The target was chorismate mutase from Bacillus cereus.

Target sequence: MDNLQVLRKKVTELDKKILHILNKRGQLVQKIGAEKNKLDLKICDLEREKELLAELKLSNEGPYSSQMIEGIFENIFKCSKELQMRHDTTY

Starting binder sequence: MSAKEKRRTAKRLFRNILKAYARRHGVTFSDMQYFFMIQNVYHGIKDKVGLDGALEILQRAAAASPEEQDRAVKEAIEEARELYPSYGFPPV

Predicted structure:
Amino acid sequence: MDNLQVLRKKVTELDKKILHILNKRGQLVQKIGAEKNKLDLKICDLEREKELLAELKLSNEGPYSSQMIEGIFENIFKCSKELQMRHDTTY
Amino acid sequence: MSAKEKRRTAKRLFRNILKAYARRHGVTFSDMQYFFMIQNVYHGIKDKVGLDGALEILQRAAAASPEEQDRAVKEAIEEARELYPSYGFPPV
Repeated sequence: MDNLQVLRKKVTELDKKILHILNKRGQLVQKIGAEKNKLDLKICDLEREKELLAELKLSNEGPYSSQMIEGIFENIFKCSKELQMRHDTTY
Repeated sequence: MSAKEKRRTAKRLFRNILKAYARRHGVTFSDMQYFFMIQNVYHGIKDKVGLDGALEILQRAAAASPEEQDRAVKEAIEEARELYPSYGFPPV
């Protein structure tokens, strides 16, 4: 197996772990959404999202830039809001 | 009526106002656009006057003239566009 094939295999293994962790995050987000519904709280919390993103940028050790981290997590937040919308029984 | 039923009714009333606006003005809102506007309006009112007050206000809004409803919807679109700029809310 050449070095390129070895590196591609390692990236694929990491991608599967990322997907697993993302789905674990999604499951927790659905539970959080259910709790917000029980308490009649607004699902969308832009200030919380800003605070989390700021913390992630501070803890980032690279090689992704802060701008790249922002782009990635903005999409994760967008998907999270959609997950919560689709499970909102009062929507 | 239970608290859950009141919440569902209040949100449905504003959703119907949005649908009527969309029809009158030839606008298509995505599911997420409806969701954001309903979340903003319902919680904005409820946090100020409580659940029963919010239901009463939205019941009156649902019976209001198209012109009054248009003003409320345009305000909701502007608020949502400012808060969620990447979701493609139309200008008003």

All structures, and all gains, losses and ties in binding described here, were computed rather than measured.

The first design changed binder phenylalanine 36, which lay against target Cys44 and Lys81, to valine. The prediction was a better binder, and the mutation was kept. Valine only grazed Cys44, but binder Gln39 now reached that residue and binder Tyr87 hydrogen-bonded to Lys81. Removing the ring may have let these neighbours settle closer.

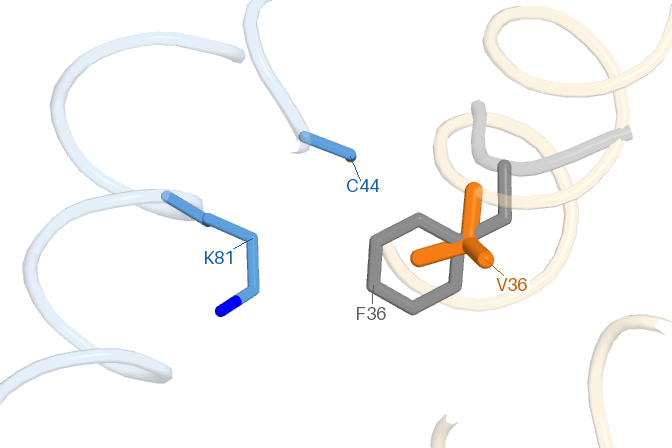
Phenylalanine 36 to valine beside target Cys44 and Lys81, with the old side chain gray, the new one orange and target residues blue. Each close-up shows one of several predicted models, with close polar atoms joined by dashes; only those that persist from model to model count as bonds in the text.

Binder lysine 11, salt-bridged to target Asp88 and hydrogen-bonded to Thr90, was changed to serine, and tyrosine 34, which brushed target Tyr91, to glutamine. Against the best design so far, the predicted advantage went to the variant, and both mutations were retained. Ser11 still touched Thr90, while Gln34 made no lasting contact. Binder Gln39 picked up a hydrogen bond to Asp88, perhaps compensating for the lost salt bridge.

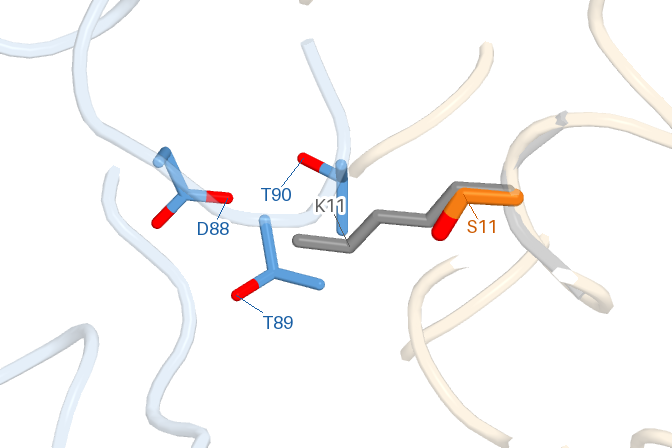
Lysine 11 to serine, with target Asp88, Thr89 and Thr90.

Binder arginine 7, salt-bridged to target Asp40, became glutamate, and methionine 32, resting on target Lys81 and Glu82, became histidine. The modelled interface bound far worse. The binder could not be placed reliably, so its contacts were unknown. Repulsion between Glu7 and Asp40 was a plausible cause, although the histidine may have contributed.

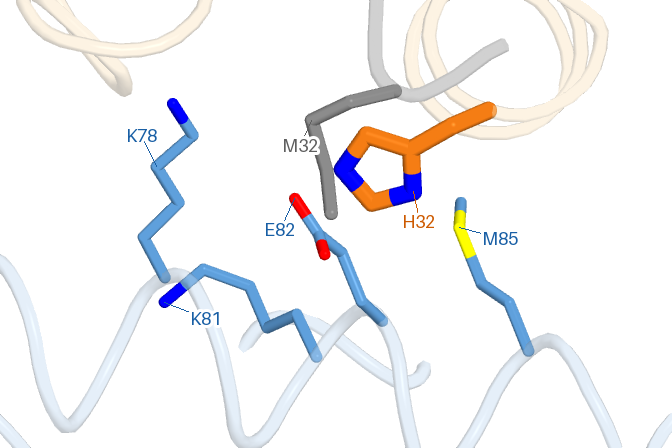
Methionine 32 to histidine, with target Lys78, Lys81, Glu82 and Met85.

Binder glutamine 39 was changed to glutamate. The glutamine lay along target Lys42 to Cys44, hydrogen-bonding to the backbone of Ile43 and Cys44 and also to Asp88 and Thr90. According to the prediction, the variant bound worse than the best design so far. Glutamate kept the backbone bonds and added one to target Tyr91, but lost those to Asp88 and Thr90. Its negative charge near Asp88 was probably unfavorable in this setting.

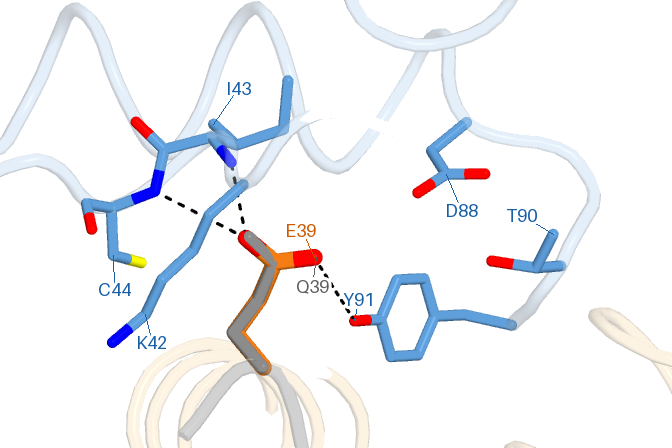
Glutamine 39 to glutamate, with target Lys42, Ile43, Cys44, Asp88, Thr90 and Tyr91.

Binder serine 11, touching target Thr90, was returned to lysine, and leucine 83, against target Leu46, was changed to aspartate. The result was a better predicted binder, which became the best design so far. Lys11 recovered its bonds to target Asp88 and Thr90, binder Gln39 released Asp88, and Asp83 still touched Leu46. The restored salt bridge may have helped, but an earlier design had improved while losing it, so neither mutation could be credited alone.

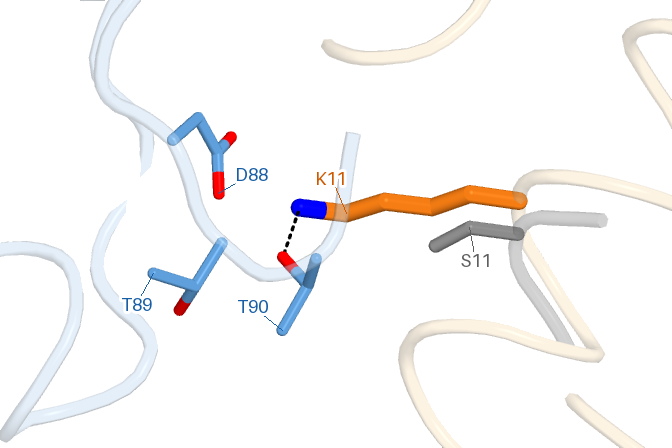
Serine 11 to lysine, with target Asp88, Thr89 and Thr90.

Next came binder lysine 11 to isoleucine and phenylalanine 35 to threonine. The lysine had bonded to target Asp88 and Thr90, and the ring had sat among target Ile43, Cys44, Met85 and Tyr91. The computed comparison strongly favored the best design so far. Ile11 made only nonpolar contacts with Thr90 and Tyr91, and Thr35 no longer reached Ile43 or Cys44. Since serine had been tolerated at position 11, the missing ring was the likelier cause.

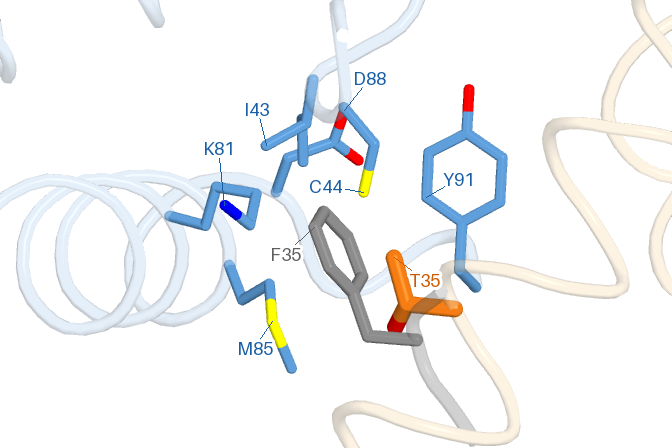
Phenylalanine 35 to threonine, with target Ile43, Cys44, Met85 and Tyr91.

Binder arginine 15, just within reach of target Tyr91, was changed to tyrosine. Alongside it, tyrosine 84, which touched target Leu46 and Lys81 and hydrogen-bonded to Glu49, became lysine. This interface was predicted to bind much worse. Tyr15 lay against Tyr91, while Lys84 formed a salt bridge with Glu49 but left Leu46 and brought its charge close to Lys81. Repulsion and lost packing may have outweighed the new ion pair.

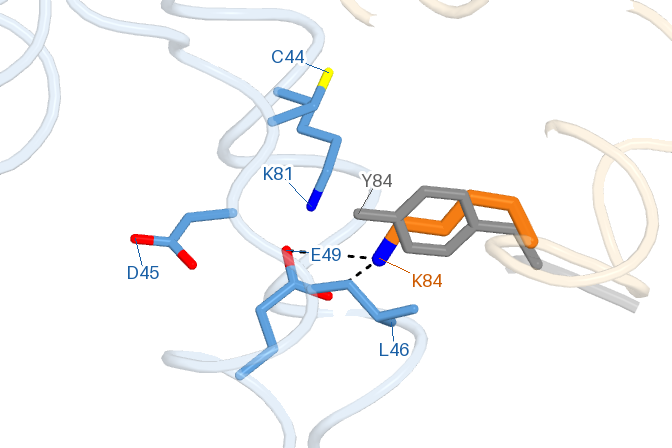
Tyrosine 84 to lysine, with target Leu46, Glu49 and Lys81.

Binder arginine 15, at the edge of target Tyr91, became tryptophan, and phenylalanine 35, in its largely hydrophobic niche, became asparagine. The variant was expected to bind worse than the best design so far. Trp15 leaned on Tyr91, and Asn35 hydrogen-bonded to it and touched target Met85, but lost Ile43 and Cys44. The added contacts apparently could not replace the phenyl ring.

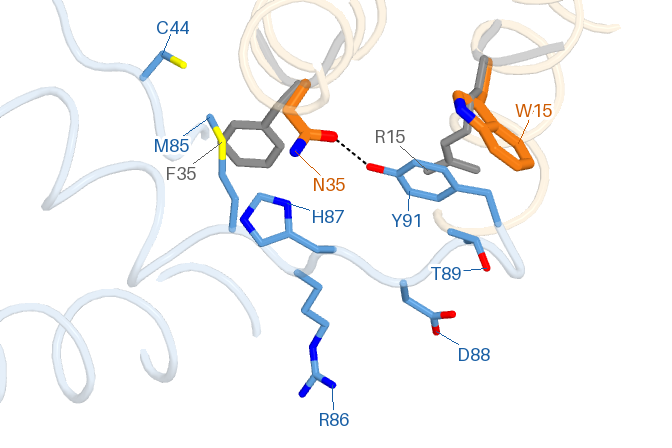
Phenylalanine 35 to asparagine and arginine 15 to tryptophan, with target Cys44, Met85, Asp88 and Tyr91.

Binder glutamine 39 to glutamate was tried again, now with Lys11 and Asp83 present. Here the glutamine bonded to the backbone of target Ile43 and Cys44, but not to Asp88 or Thr90. The calculation gave a better binder, and the mutation was carried forward. Glutamate preserved the backbone bonds, and binder Ile38 gained contact with target Tyr91. Although Glu39 again lay near Asp88, it had no bond to that residue to forfeit, and Lys11 may have offset the repulsion. The same mutation thus had opposite predicted effects in two backgrounds.

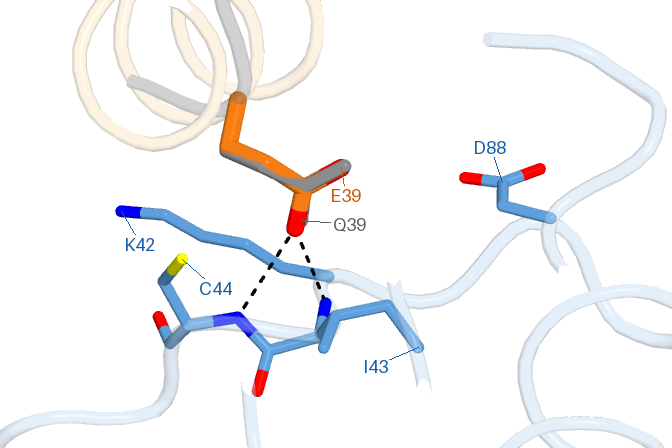
Glutamine 39 to glutamate, with target Lys42, Ile43, Cys44 and Asp88.

Binder alanine 61, in the third helix and without persistent target contacts, was changed to leucine. In predicted binding it roughly tied with the best design so far and was not adopted. Leucine also stayed clear of the target, which probably explained the lack of effect.

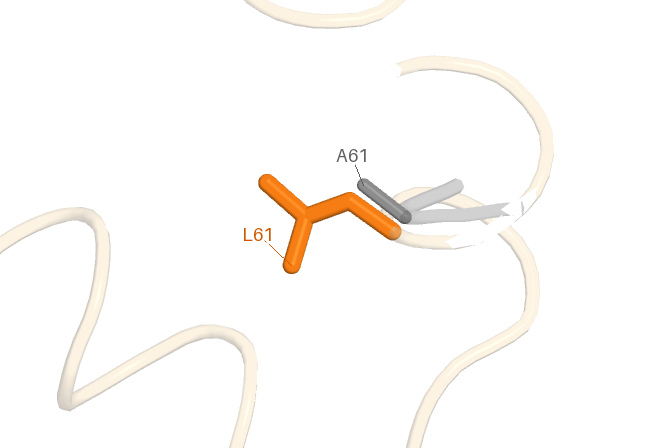
Alanine 61 to leucine, with no target residue close enough to be drawn.

Binder phenylalanine 35, between target Ile43, Cys44, Met85 and Tyr91, was changed to proline. Tyrosine 87, which touched target Lys78 and hydrogen-bonded to Lys81, was changed to phenylalanine. The computed interface bound far worse. Pro35 retained only Tyr91, and Phe87 only Lys78. Proline may also have strained the second helix, while phenylalanine lacked the hydroxyl needed to bond to Lys81.

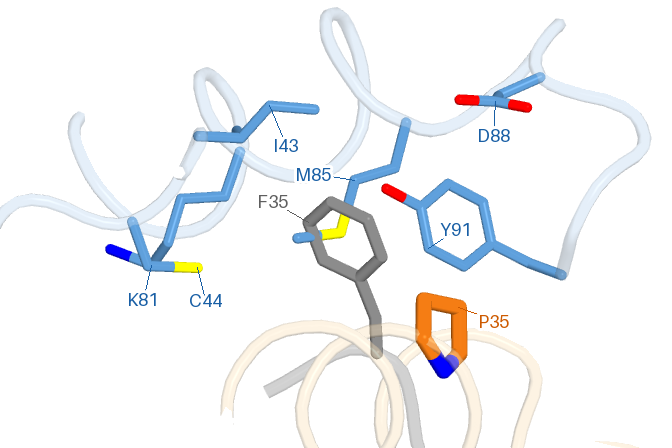
Phenylalanine 35 to proline, with target Ile43, Cys44, Met85 and Tyr91.

Binder arginine 15, now resting on target Tyr91, became asparagine, and phenylalanine 35, touching Ile43, Cys44, Met85 and Tyr91, became leucine. The prediction placed this variant below the best design so far. Asn15 lost touch with the target, whereas Leu35 kept all the ring's partners and added Lys81. Either the lost arginine contact or a poorer fit of the branched side chain could have been responsible.

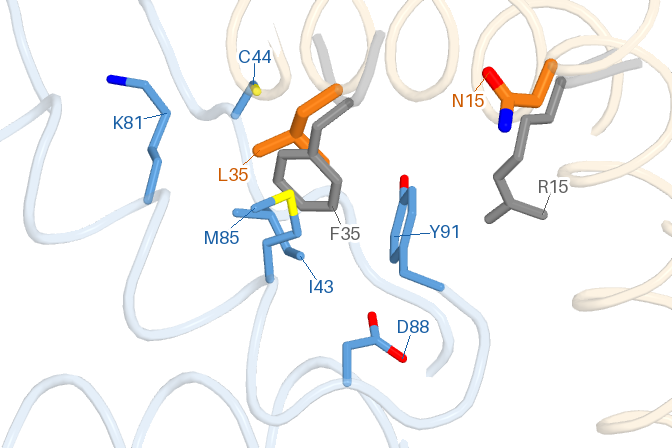
Phenylalanine 35 to leucine and arginine 15 to asparagine, with target Ile43, Cys44, Lys81, Met85 and Tyr91.

Binder tyrosine 87, lying along target Lys78 and Lys81, was changed to tryptophan. The predicted result was a worse binder. Tryptophan touched both lysines but made no hydrogen bond to Lys81, and nearby binder Tyr84 lost its bond to target Glu49. This suggested that the tyrosine hydroxyl was worth more than a larger ring.

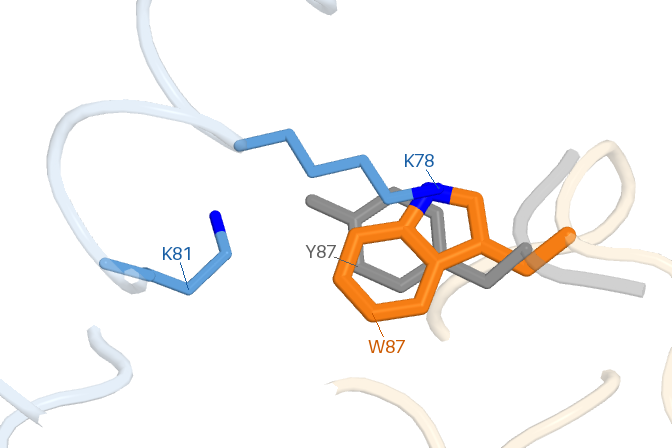
Tyrosine 87 to tryptophan, with target Lys78 and Lys81.

Binder isoleucine 38, against target Tyr91, was changed to valine, and glutamate 39, bonded to the backbone of target Ile43 and Cys44, to tyrosine. The best design so far held a large predicted advantage. Val38 still touched Tyr91. Tyr39 hydrogen-bonded to target Asp88 but gave up the backbone bonds, and binder Phe35 and Asn40 lost Cys44 and Lys42, respectively. The bulky ring probably loosened the hold on this target loop.

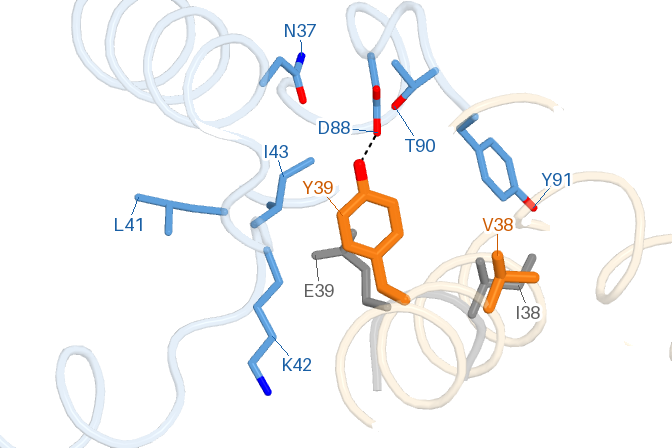
Glutamate 39 to tyrosine and isoleucine 38 to valine, with target Lys42, Ile43, Asp88 and Tyr91.

Binder histidine 43, which covered target Asp40, Leu41 and Lys42, was changed to glutamate. The interface was predicted to bind much worse. Glutamate touched only Lys42 and formed no salt bridge with it. The flat, largely neutral imidazole probably fitted this loop better than a carboxylate close to Asp40.

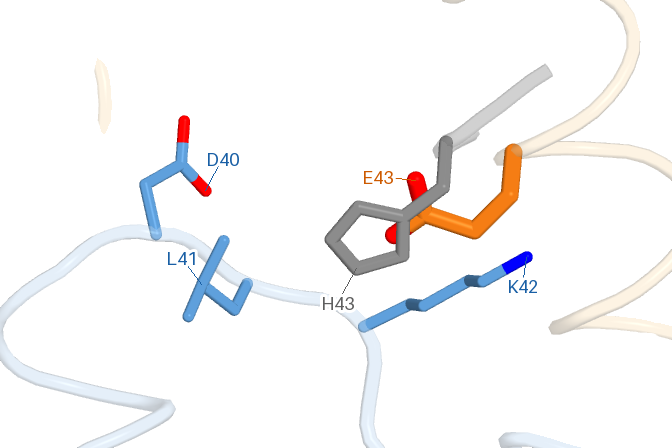
Histidine 43 to glutamate, with target Asp40, Leu41 and Lys42.

Binder phenylalanine 35, enclosed by target Ile43, Cys44, Met85 and Tyr91, was changed to aspartate with no accompanying mutation. It was computed to bind far worse than the best design so far. Asp35 touched Met85 and hydrogen-bonded to Tyr91, but lost Ile43 and Cys44. This isolated the importance of position 35, where a short, charged side chain probably left a gap and was costly to bury.

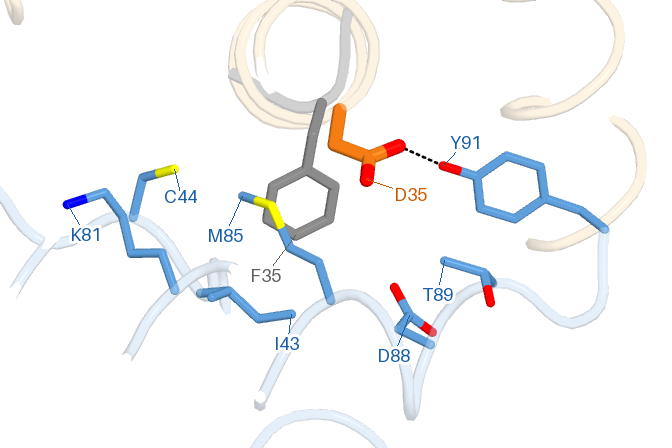
Phenylalanine 35 to aspartate, with target Ile43, Cys44, Met85 and Tyr91.

Binder asparagine 40, hydrogen-bonded to target Lys42, became histidine. Lysine 46, which bonded to both the backbone and the carboxylate of target Asp40, became tyrosine. The model gave a much worse binder. Neither new residue held a stable contact, suggesting that the rings could not reproduce these polar links, although their separate costs were unresolved.

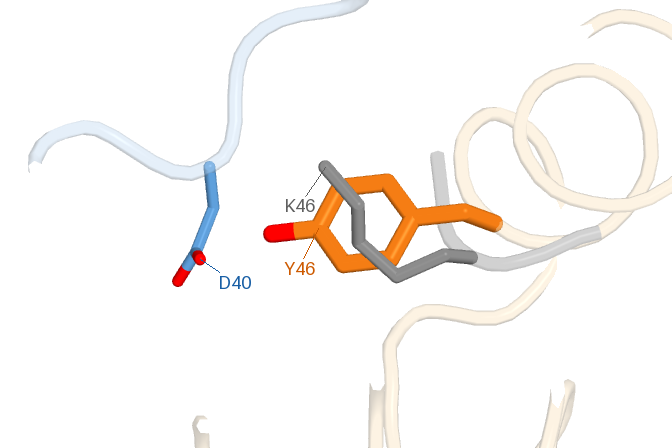
Lysine 46 to tyrosine, with target Asp40.

Binder glutamine 34, which skimmed target Tyr91, was changed to glutamate, and glutamate 39, bonded to the backbone of target Ile43 and Cys44, to isoleucine. Predicted binding favored the best design so far by a wide margin. Glu34 made no sustained contact, and Ile39 touched target Lys42 and Cys44 without hydrogen bonds. As with tyrosine at position 39, losing the backbone bonds was the likely cause.

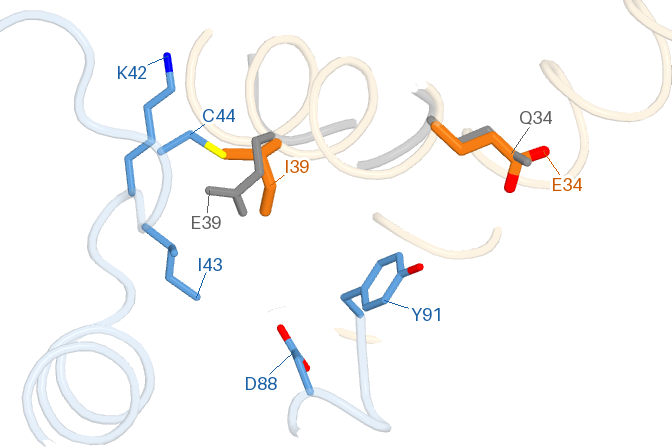
Glutamate 39 to isoleucine and glutamine 34 to glutamate, with target Lys42, Ile43, Cys44, Asp88 and Tyr91.

The best design overall carried tyrosine 34 to glutamine, phenylalanine 36 to valine, glutamine 39 to glutamate and leucine 83 to aspartate. It was predicted to bind far better than the starting design, with a confidently modelled interface.

Final binder sequence: MSAKEKRRTAKRLFRNILKAYARRHGVTFSDMQQFVMIENVYHGIKDKVGLDGALEILQRAAAASPEEQDRAVKEAIEEAREDYPSYGFPPV

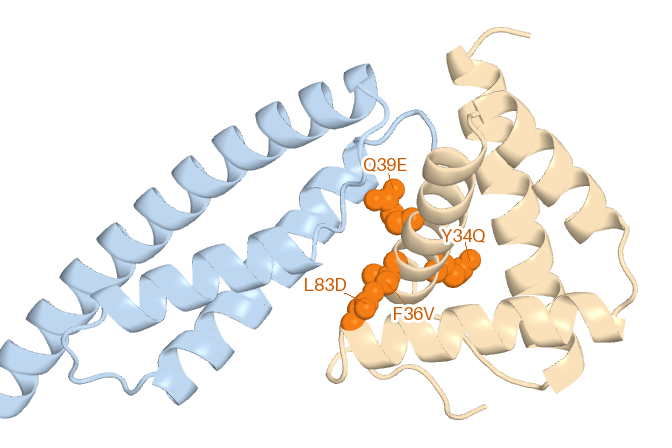
The final complex, with the target pale blue, the binder pale orange and side chains that differ from the start shown as orange spheres.

The predictions favored a binder whose second helix held the target loop from Asp40 to Cys44. They preferred phenylalanine at binder position 35, among target Ile43, Cys44, Met85 and Tyr91, with the smaller valine beside it at 36. Position 39 called for a side chain able to hydrogen-bond to the loop backbone, with glutamate preferred to glutamine only when binder Lys11 and Asp83 were present. Binder His43 covered the loop, and Asn40 bonded to target Lys42.

Around this core, the favored design placed binder Arg7 and Lys46 against target Asp40, and Lys11 against Asp88, although the evidence for these charges came from paired mutations and was mixed for Lys11. Binder Tyr84 and Tyr87 combined ring packing with hydrogen bonds to target Glu49 and Lys81, respectively. The predictions argued against small or polar residues at binder position 35, aromatic or aliphatic replacements at 39, acidic residues facing target Asp40, and loss of the hydroxyl at binder position 87.